The binder covered a mostly helical surface of the ferric uptake regulation protein from a Deltaproteobacteria bacterium. The site ran from the helix near the start of the target chain, across a loop and the next helix, to a tyrosine-bearing loop farther along. Its middle was largely nonpolar, with charged side chains on either side.

Target sequence: MKMSVLEEKLRQKNLKITPQRLEILRAVQHHQCDHPSAELIYQAVKKRYPAVSLATVYKTLETLVQIGEIRIAIVSDGKTRYDTRMDRHHHFLCSACGGVQDVEMRMDCLETCTPESLVGKGTIHRGEVIFHGICSGCEAKQAPAPNTPLL

Starting design, a 71-residue minibinder: NNEREREVRELREEFEKELEKYKDKFKREEDEEDAREFMEQLLKDFRNGQITREQAKEFFLDLLILLAEYQ

Co-folded model of the target and the binder:
Amino acid sequence: MKMSVLEEKLRQKNLKITPQRLEILRAVQHHQCDHPSAELIYQAVKKRYPAVSLATVYKTLETLVQIGEIRIAIVSDGKTRYDTRMDRHHHFLCSACGGVQDVEMRMDCLETCTPESLVGKGTIHRGEVIFHGICSGCEAKQAPAPNTPLL
Amino acid sequence: NNEREREVRELREEFEKELEKYKDKFKREEDEEDAREFMEQLLKDFRNGQITREQAKEFFLDLLILLAEYQ
Repeated sequence: MKMSVLEEKLRQKNLKITPQRLEILRAVQHHQCDHPSAELIYQAVKKRYPAVSLATVYKTLETLVQIGEIRIAIVSDGKTRYDTRMDRHHHFLCSACGGVQDVEMRMDCLETCTPESLVGKGTIHRGEVIFHGICSGCEAKQAPAPNTPLL
Repeated sequence: NNEREREVRELREEFEKELEKYKDKFKREEDEEDAREFMEQLLKDFRNGQITREQAKEFFLDLLILLAEYQ
């Protein structure tokens, strides 16, 4: 995301670019592939700008969601994880480390196949899937030891 | 104290010099005023010990480049 585009959109919402907000935007851009939480953004910004408040971080992230520059990827364990991708996709949540990964899956079936229980109950605009499991990195940590050679 | 206020005054002068280098590249009339408001917040945070002199200079330069790059 180009920072000048974000600055212009914040101005259109009558929000000034303060040093704290600029650092928050930079942290969001830096972590755009990480599905960051507000806490992760806060800790990253605090290292460079100790005066930042968690309230300012939440408000800035909320504004970015409102203007469509980021969206909520997943809410897990009371924590909101943010996503800078605006195209339709899905997510995988690792129950061991809490990591969130993007999942590419064709949506044709979810959009064209109305579940039986929803027939006549309304119009479906989109479907989203969250896969729960253990990521390959965490599986490697719990994998059995390699074969011990027999002598 | 008198040393801290001198440091703030010197940093303000540096910011004014940097602003003059970039303001002709600003795309919007309000950009200069916004840069000055940003500068005042940095000077306040520097005076209060929240950021270092080098951090303040880096943050201001980042803003000036951002404003000059906007179309």

All structures and binding outcomes here were computed predictions, and none was measured. Each mutant was made from the best design so far, called the template, and compared with it. Changes were always to the binder.

## Mutant 1: Arg28 to Gln

Arg28, in the loop before the binder's second helix, was changed to Gln. The arginine had formed a salt bridge with target Glu8 while lying near the like charge of target Arg11. The change was predicted to be very harmful, and the starting design remained the template. No reliable complex emerged, so the glutamine's contacts could not be read. A shorter, neutral side chain probably could not replace the reach and charged head of arginine.

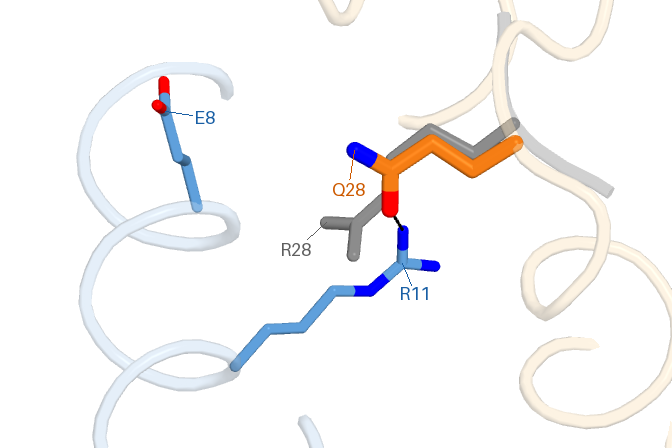
Arg28 to Gln beside target Glu8 and Arg11, with the old side chain in gray, the new one in orange and target residues in blue. The close-ups each come from a single predicted structure, whose polar contacts are dashed; the text counts only contacts that most of the models share.

## Mutant 2: Leu42 to Trp, Gln50 to Met

Leu42 in the second helix became Trp, and Gln50 in the following loop became Met. They had rested on target Pro19 and Ala51, respectively. Together the changes were predicted to be severely harmful and were dropped. The binder had no dependable placement. Tryptophan may have been too bulky against the rigid proline, but the methionine could also have been responsible.

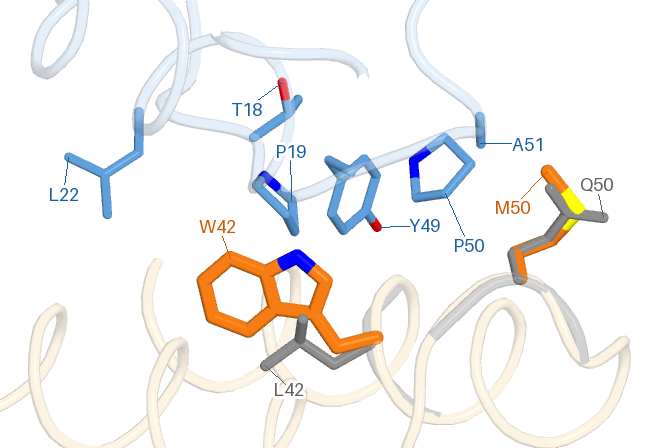
Leu42 to Trp and Gln50 to Met, overlaid on the template's pose, near target Pro19, Tyr49 and Ala51.

## Mutant 3: Asp45 to Tyr, Leu66 to Tyr

Tyrosines replaced Asp45 in the second helix and Leu66 in the third. Asp45 had packed against and hydrogen-bonded to target Tyr49, while Leu66 had lain across target Met3, Ser4 and Glu7. This pair was also predicted to be very harmful and was discarded. The modelled pose was too uncertain to interpret. Losing the aspartate's hydrogen bond and crowding the target's first helix were both plausible causes.

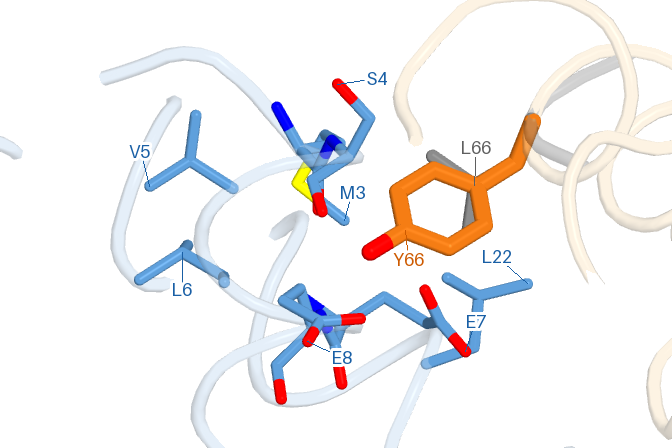
Leu66 to Tyr, overlaid on the template's pose, near target Met3, Ser4 and Glu7.

## Mutant 4: Tyr70 to His, Gln71 to Tyr

At the binder's tail, Tyr70 became His and Gln71 became Tyr. Tyr70 had touched target Ser4 and Glu8, hydrogen-bonding to the latter, whereas Gln71 had no lasting contact. The mutant was predicted to be harmless but no better, so the template stayed. His70 still met Ser4 and hydrogen-bonded to target Glu7 instead, and Tyr71 made no stable contact. Binder Leu63 also settled against target Ile17. One polar ring apparently could stand in for another at this edge.

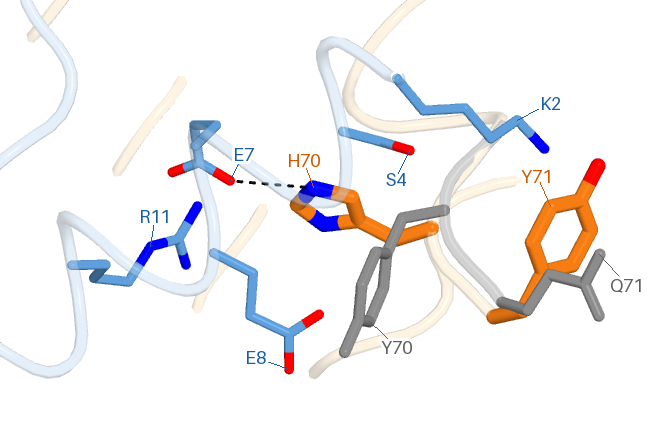
Tyr70 to His and Gln71 to Tyr, with target Ser4, Glu7 and Glu8.

## Mutant 5: Glu37 to Ala

Glu37, in the second helix, was shortened to Ala. It had leaned on target Lys16 and formed a salt bridge with it. The loss was predicted to be harmless, though without any gain to carry forward. Ala37 no longer engaged the target. The bridge was probably worth little, as is common for charge pairs that compete with water.

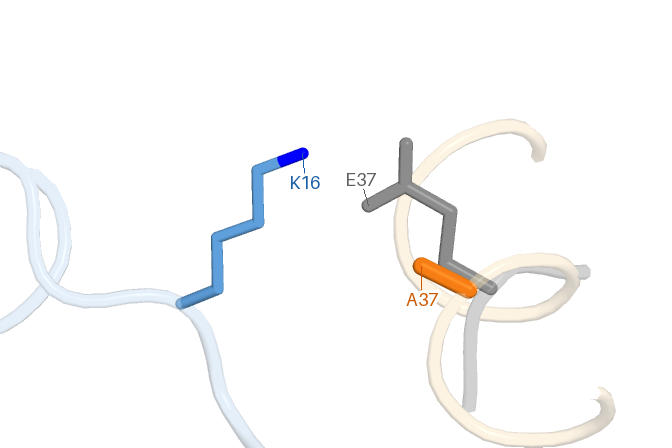
Glu37 to Ala beside target Lys16.

## Mutant 6: Gln55 to Val, Leu63 to Tyr

In the third helix, Gln55 became Val and Leu63 became Tyr. Gln55 had hydrogen-bonded to the backbone of target Arg48, and Leu63 had only grazed target Ile17 and Leu22. The combination was predicted to be helpful, and this mutant became the template.

Val55 packed against target Tyr49, as did binder Leu42. Tyr63 rested on Ile17 and hydrogen-bonded to target Glu7. Binder Asp62 no longer sat close to the like charge of target Glu23, although binder Leu66 lost touch with Glu7. The tyrosine may have filled space that leucine left open, while valine added nonpolar surface, but this mutant could not divide the credit.

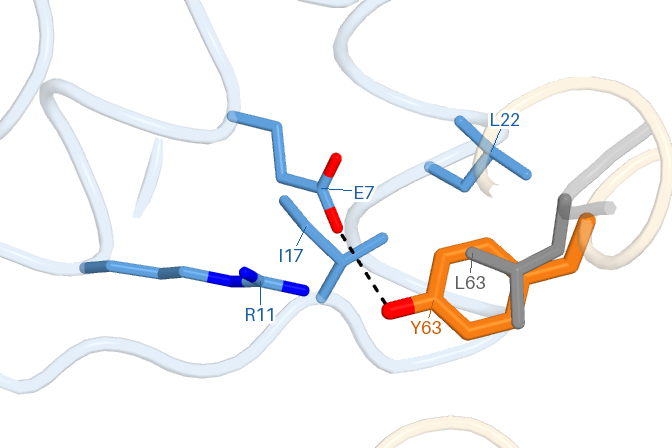
Leu63 to Tyr among target Glu7, Arg11, Ile17 and Leu22.

## Mutant 7: Arg28 to Lys

Arg28, which in the new template lay against target Arg11 despite their like charges, was changed to Lys. Even this conservative change was predicted to be harmful, and Arg28 was kept. Lys28 formed a salt bridge with target Glu8, but binder Leu42 and Val55 slipped off target Tyr49. Positive charge alone therefore seemed insufficient. Arginine's flat guanidinium group can stack against another arginine, which lysine's amine cannot imitate.

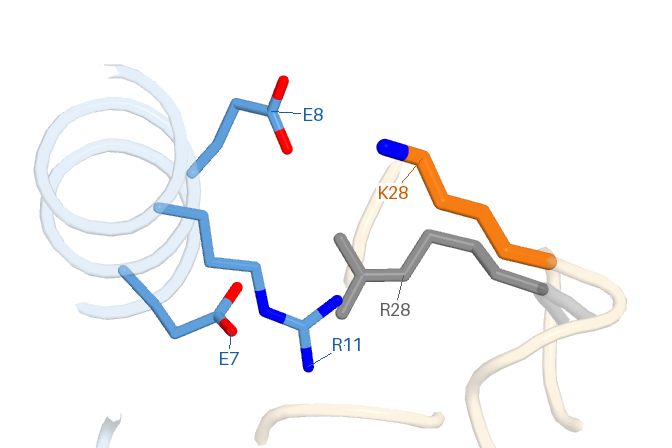
Arg28 to Lys with target Glu7, Glu8 and Arg11.

## Mutant 8: Leu42 to Ala, Leu66 to Ala

Leu42 and Leu66 were both trimmed to Ala. The former had covered target Pro19 and Tyr49, the latter target Met3 and Ser4. The prediction was that the pair would be harmful, so both leucines stayed. Ala42 scarcely reached Pro19, Ala66 kept only Met3, and binder Val55 left Tyr49. New contacts with the target's first helix, from binder Arg28, Asp34 and Tyr63, did not compensate. Lost nonpolar packing was the likely cost, at one position or both.

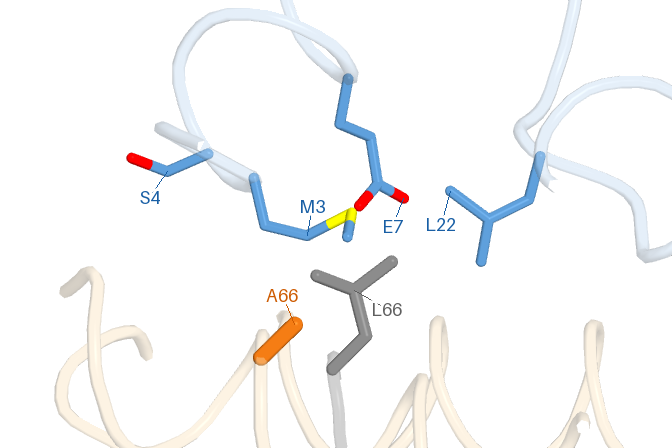
Leu66 to Ala near target Met3, Ser4, Glu7 and Leu22.

## Mutant 9: Arg28 to Tyr, Tyr63 to Leu

Arg28 became Tyr, and Tyr63 reverted to Leu. Arg28 had packed against target Arg11, while Tyr63 had touched target Ile17 and hydrogen-bonded to target Glu7. These changes were predicted to be strongly harmful and were not retained. Tyr28 only brushed target Glu8 and Arg11. Leu63 still met Ile17 but had no group for hydrogen bonding. Both changes seemed to loosen the hold on the target's first helix, in unknown shares.

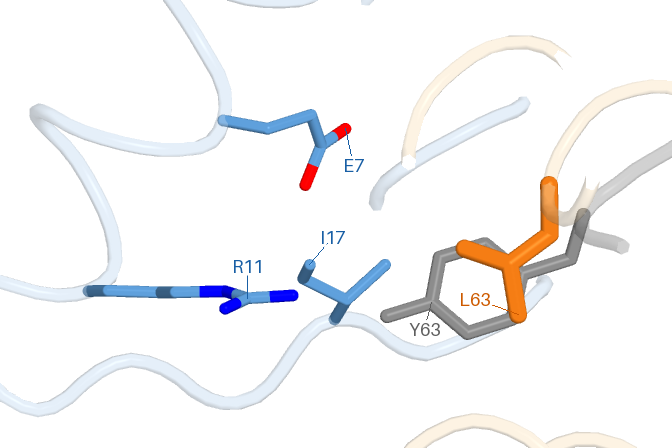
Tyr63 to Leu with target Glu7, Arg11 and Ile17.

## Mutant 10: Glu30 to Asp

Glu30, early in the second helix and only marginally in contact with target Arg11, was changed to Asp. Shortening it was predicted to be harmless, and the template was left as it was. Asp30 kept the negative charge and the same faint contact, which probably explained the tolerance. Elsewhere, binder Tyr63 lost its hydrogen bond to target Glu7 and binder Val55 its packing on target Tyr49, suggesting that neither contact was essential.

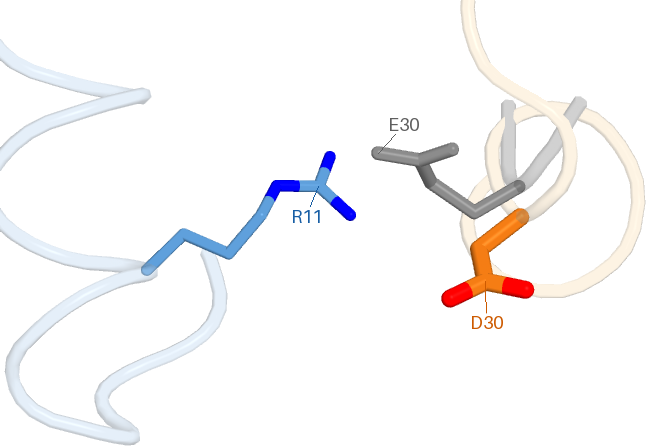
Glu30 to Asp beside target Arg11.

## Mutant 11: Glu30 to Gln, Tyr70 to Gln

Glutamine replaced both Glu30, at the fringe of target Arg11, and Tyr70, which had rested on target Ser4. The double change was predicted to be harmful and was set aside. Gln30 just reached target Lys16, and Gln70 hydrogen-bonded to target Glu7 without packing on Ser4. Binder Leu42 and Val55 also came off target Tyr49. The earlier Asp30 and His70 had preserved a charge and a ring, respectively, so losing either feature might have mattered here.

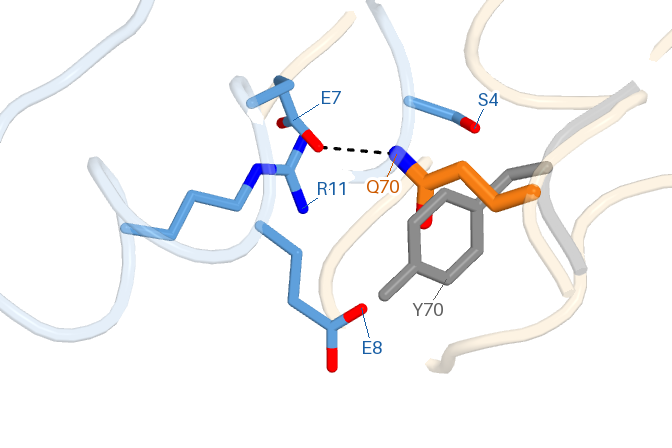
Tyr70 to Gln with target Ser4, Glu7, Glu8 and Arg11.

## Mutant 12: Leu67 to Phe

Leu67, in the third helix, was enlarged to Phe. It had made only glancing contact with target Glu7 and Arg11. The larger residue was predicted to be very harmful, and Leu67 stayed. Phe67 packed against target Met3, while binder Leu42 and Val55 lost target Tyr49 across the site. The ring may have shifted the binder, though the contacts did not explain so large a penalty.

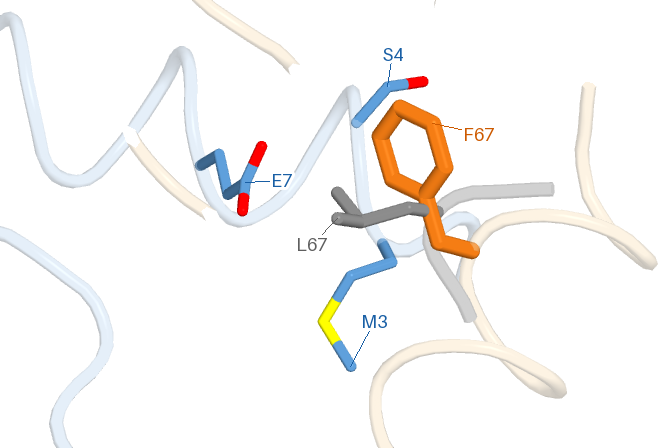
Leu67 to Phe near target Met3, Ser4 and Glu7, with the old binder overlaid on the new pose.

## Mutant 13: Phe38 to Tyr, Phe59 to Met

Phe38 in the second helix became Tyr, and Phe59 in the third became Met. Phe38 had nestled among target Ile17, Thr18, Pro19 and Leu22, and Phe59 had lain against target Glu23, Arg48 and Tyr49. The mutant was predicted to be severely harmful and went no further. It yielded no trustworthy pose. A hydroxyl forced into the nonpolar center was one possible cause, and a poor fit of the flexible methionine was another.

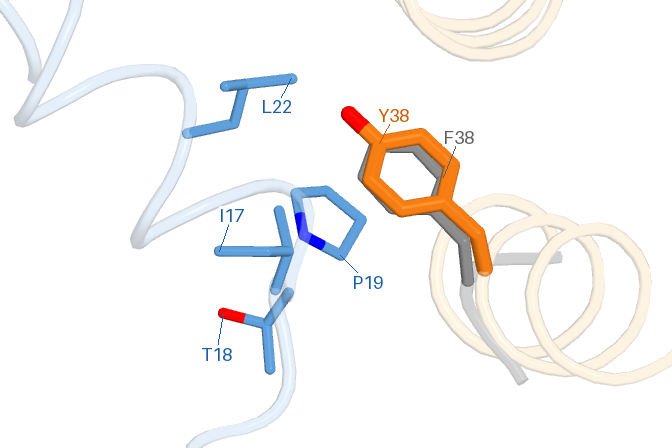
Phe38 to Tyr among target Ile17, Thr18, Pro19 and Leu22.

## Mutant 14: Arg28 to Tyr

Arg28, the neighbor of target Arg11, was changed to Tyr on its own. This was predicted to be harmful, leaving the template in place. Tyr28 again merely skimmed target Glu8 and Arg11, so a neutral ring seemed a poor substitute for arginine. The penalty was smaller than in mutant 9, which had also reverted Tyr63. That difference implied that Tyr63 was useful, at least alongside Tyr28.

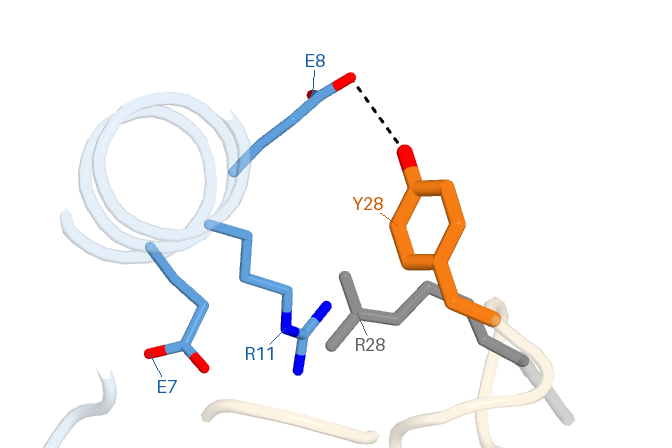
Arg28 to Tyr with target Glu7, Glu8 and Arg11.

## Mutant 15: Phe59 to Gln

Phe59, packed against target Glu23, Arg48 and Tyr49, was changed to Gln. The amide was predicted to be very harmful and was rejected. No well-defined complex was obtained. Although these target residues had polar ends, their carbon chains and ring probably needed a nonpolar partner.

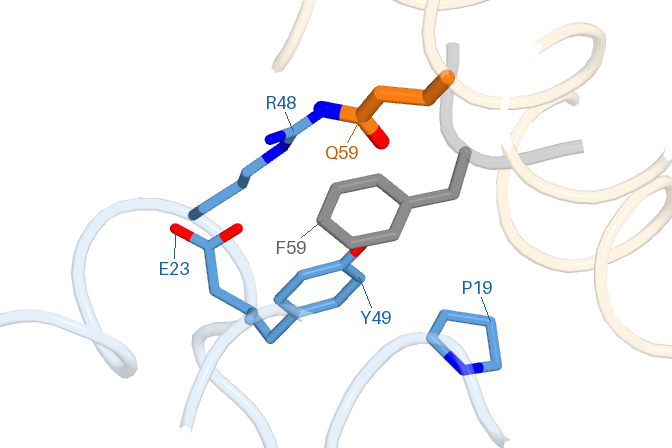
Phe59 to Gln near target Pro19, Glu23, Arg48 and Tyr49.

## Mutant 16: Phe59 to Leu

Phe59, in the same spot against target Glu23, Arg48 and Tyr49, was next changed to Leu. The change was predicted to be very helpful, and the mutant became the template. Leu59 kept Glu23 and Tyr49, gave up Arg48 and reached target Leu22. Binder Val55 moved from Tyr49 onto Arg48, binder Glu58 gained a salt bridge with target Arg26, and binder Leu66 regained target Glu7. Binder Leu42 lost its contact with Tyr49. A compact, branched, nonpolar side chain probably let the third helix seat better than the broad ring had.

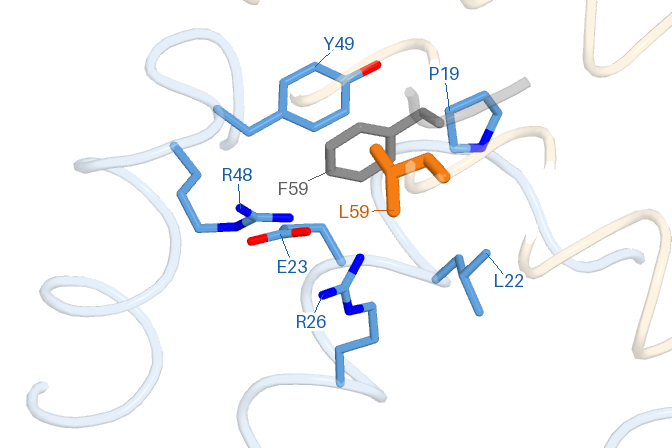
Phe59 to Leu among target Leu22, Glu23, Arg26, Arg48 and Tyr49.

## The final design

Mutant 16 was the best overall and was predicted to bind far better than the starting design, with a confidently modelled interface. It carried Gln55 to Val, Phe59 to Leu and Leu63 to Tyr.

Final sequence: NNEREREVRELREEFEKELEKYKDKFKREEDEEDAREFMEQLLKDFRNGQITREVAKELFLDYLILLAEYQ

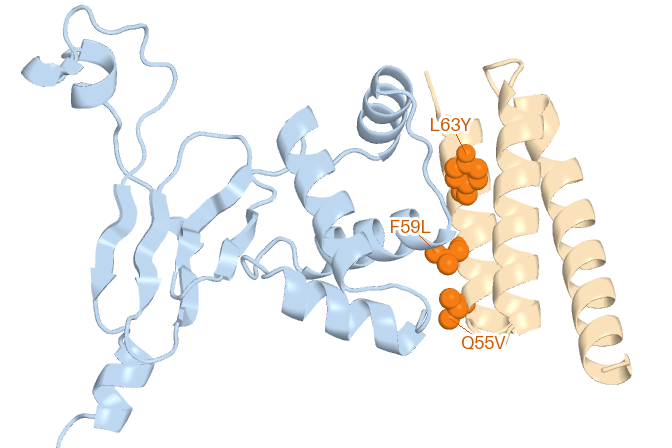
The final complex, with the target in pale blue, the binder in pale orange and the side chains that differ from the start as orange spheres.

## What the predictions favored

The predictions favored a close-fitting nonpolar center. Binder Phe38 and Leu42 covered the target's Ile17 to Leu22 stretch, Leu59 met target Leu22, Glu23 and Tyr49, and Leu66 lay on the target's first helix. Position 59 gave the clearest lesson, with leucine far ahead of phenylalanine and glutamine far behind. Positions 38, 42 and 66 were altered only in paired changes, so the case for each was less certain. Val55 and Tyr63 were favored together, ending up against target Arg48 and Ile17.

Around that center, the predictions favored arginine at binder position 28, which finally packed against target Arg11 and paired with target Glu7. Acidic binder residues faced the target's basic ones: Glu30, Asp31 and Asp34 at Arg11, Glu58 at Arg26 and Arg48, and Asp62 at Arg26. Binder Asp45 hydrogen-bonded to target Tyr49. Most of these were never tested alone, and the bridge from binder Glu37 to target Lys16 appeared dispensable.

The changes to avoid were Gln, Lys or Tyr at binder position 28, Gln at 59 and Phe at 67. More tentatively, the predictions argued against either large aromatics or alanine at 42 and 66.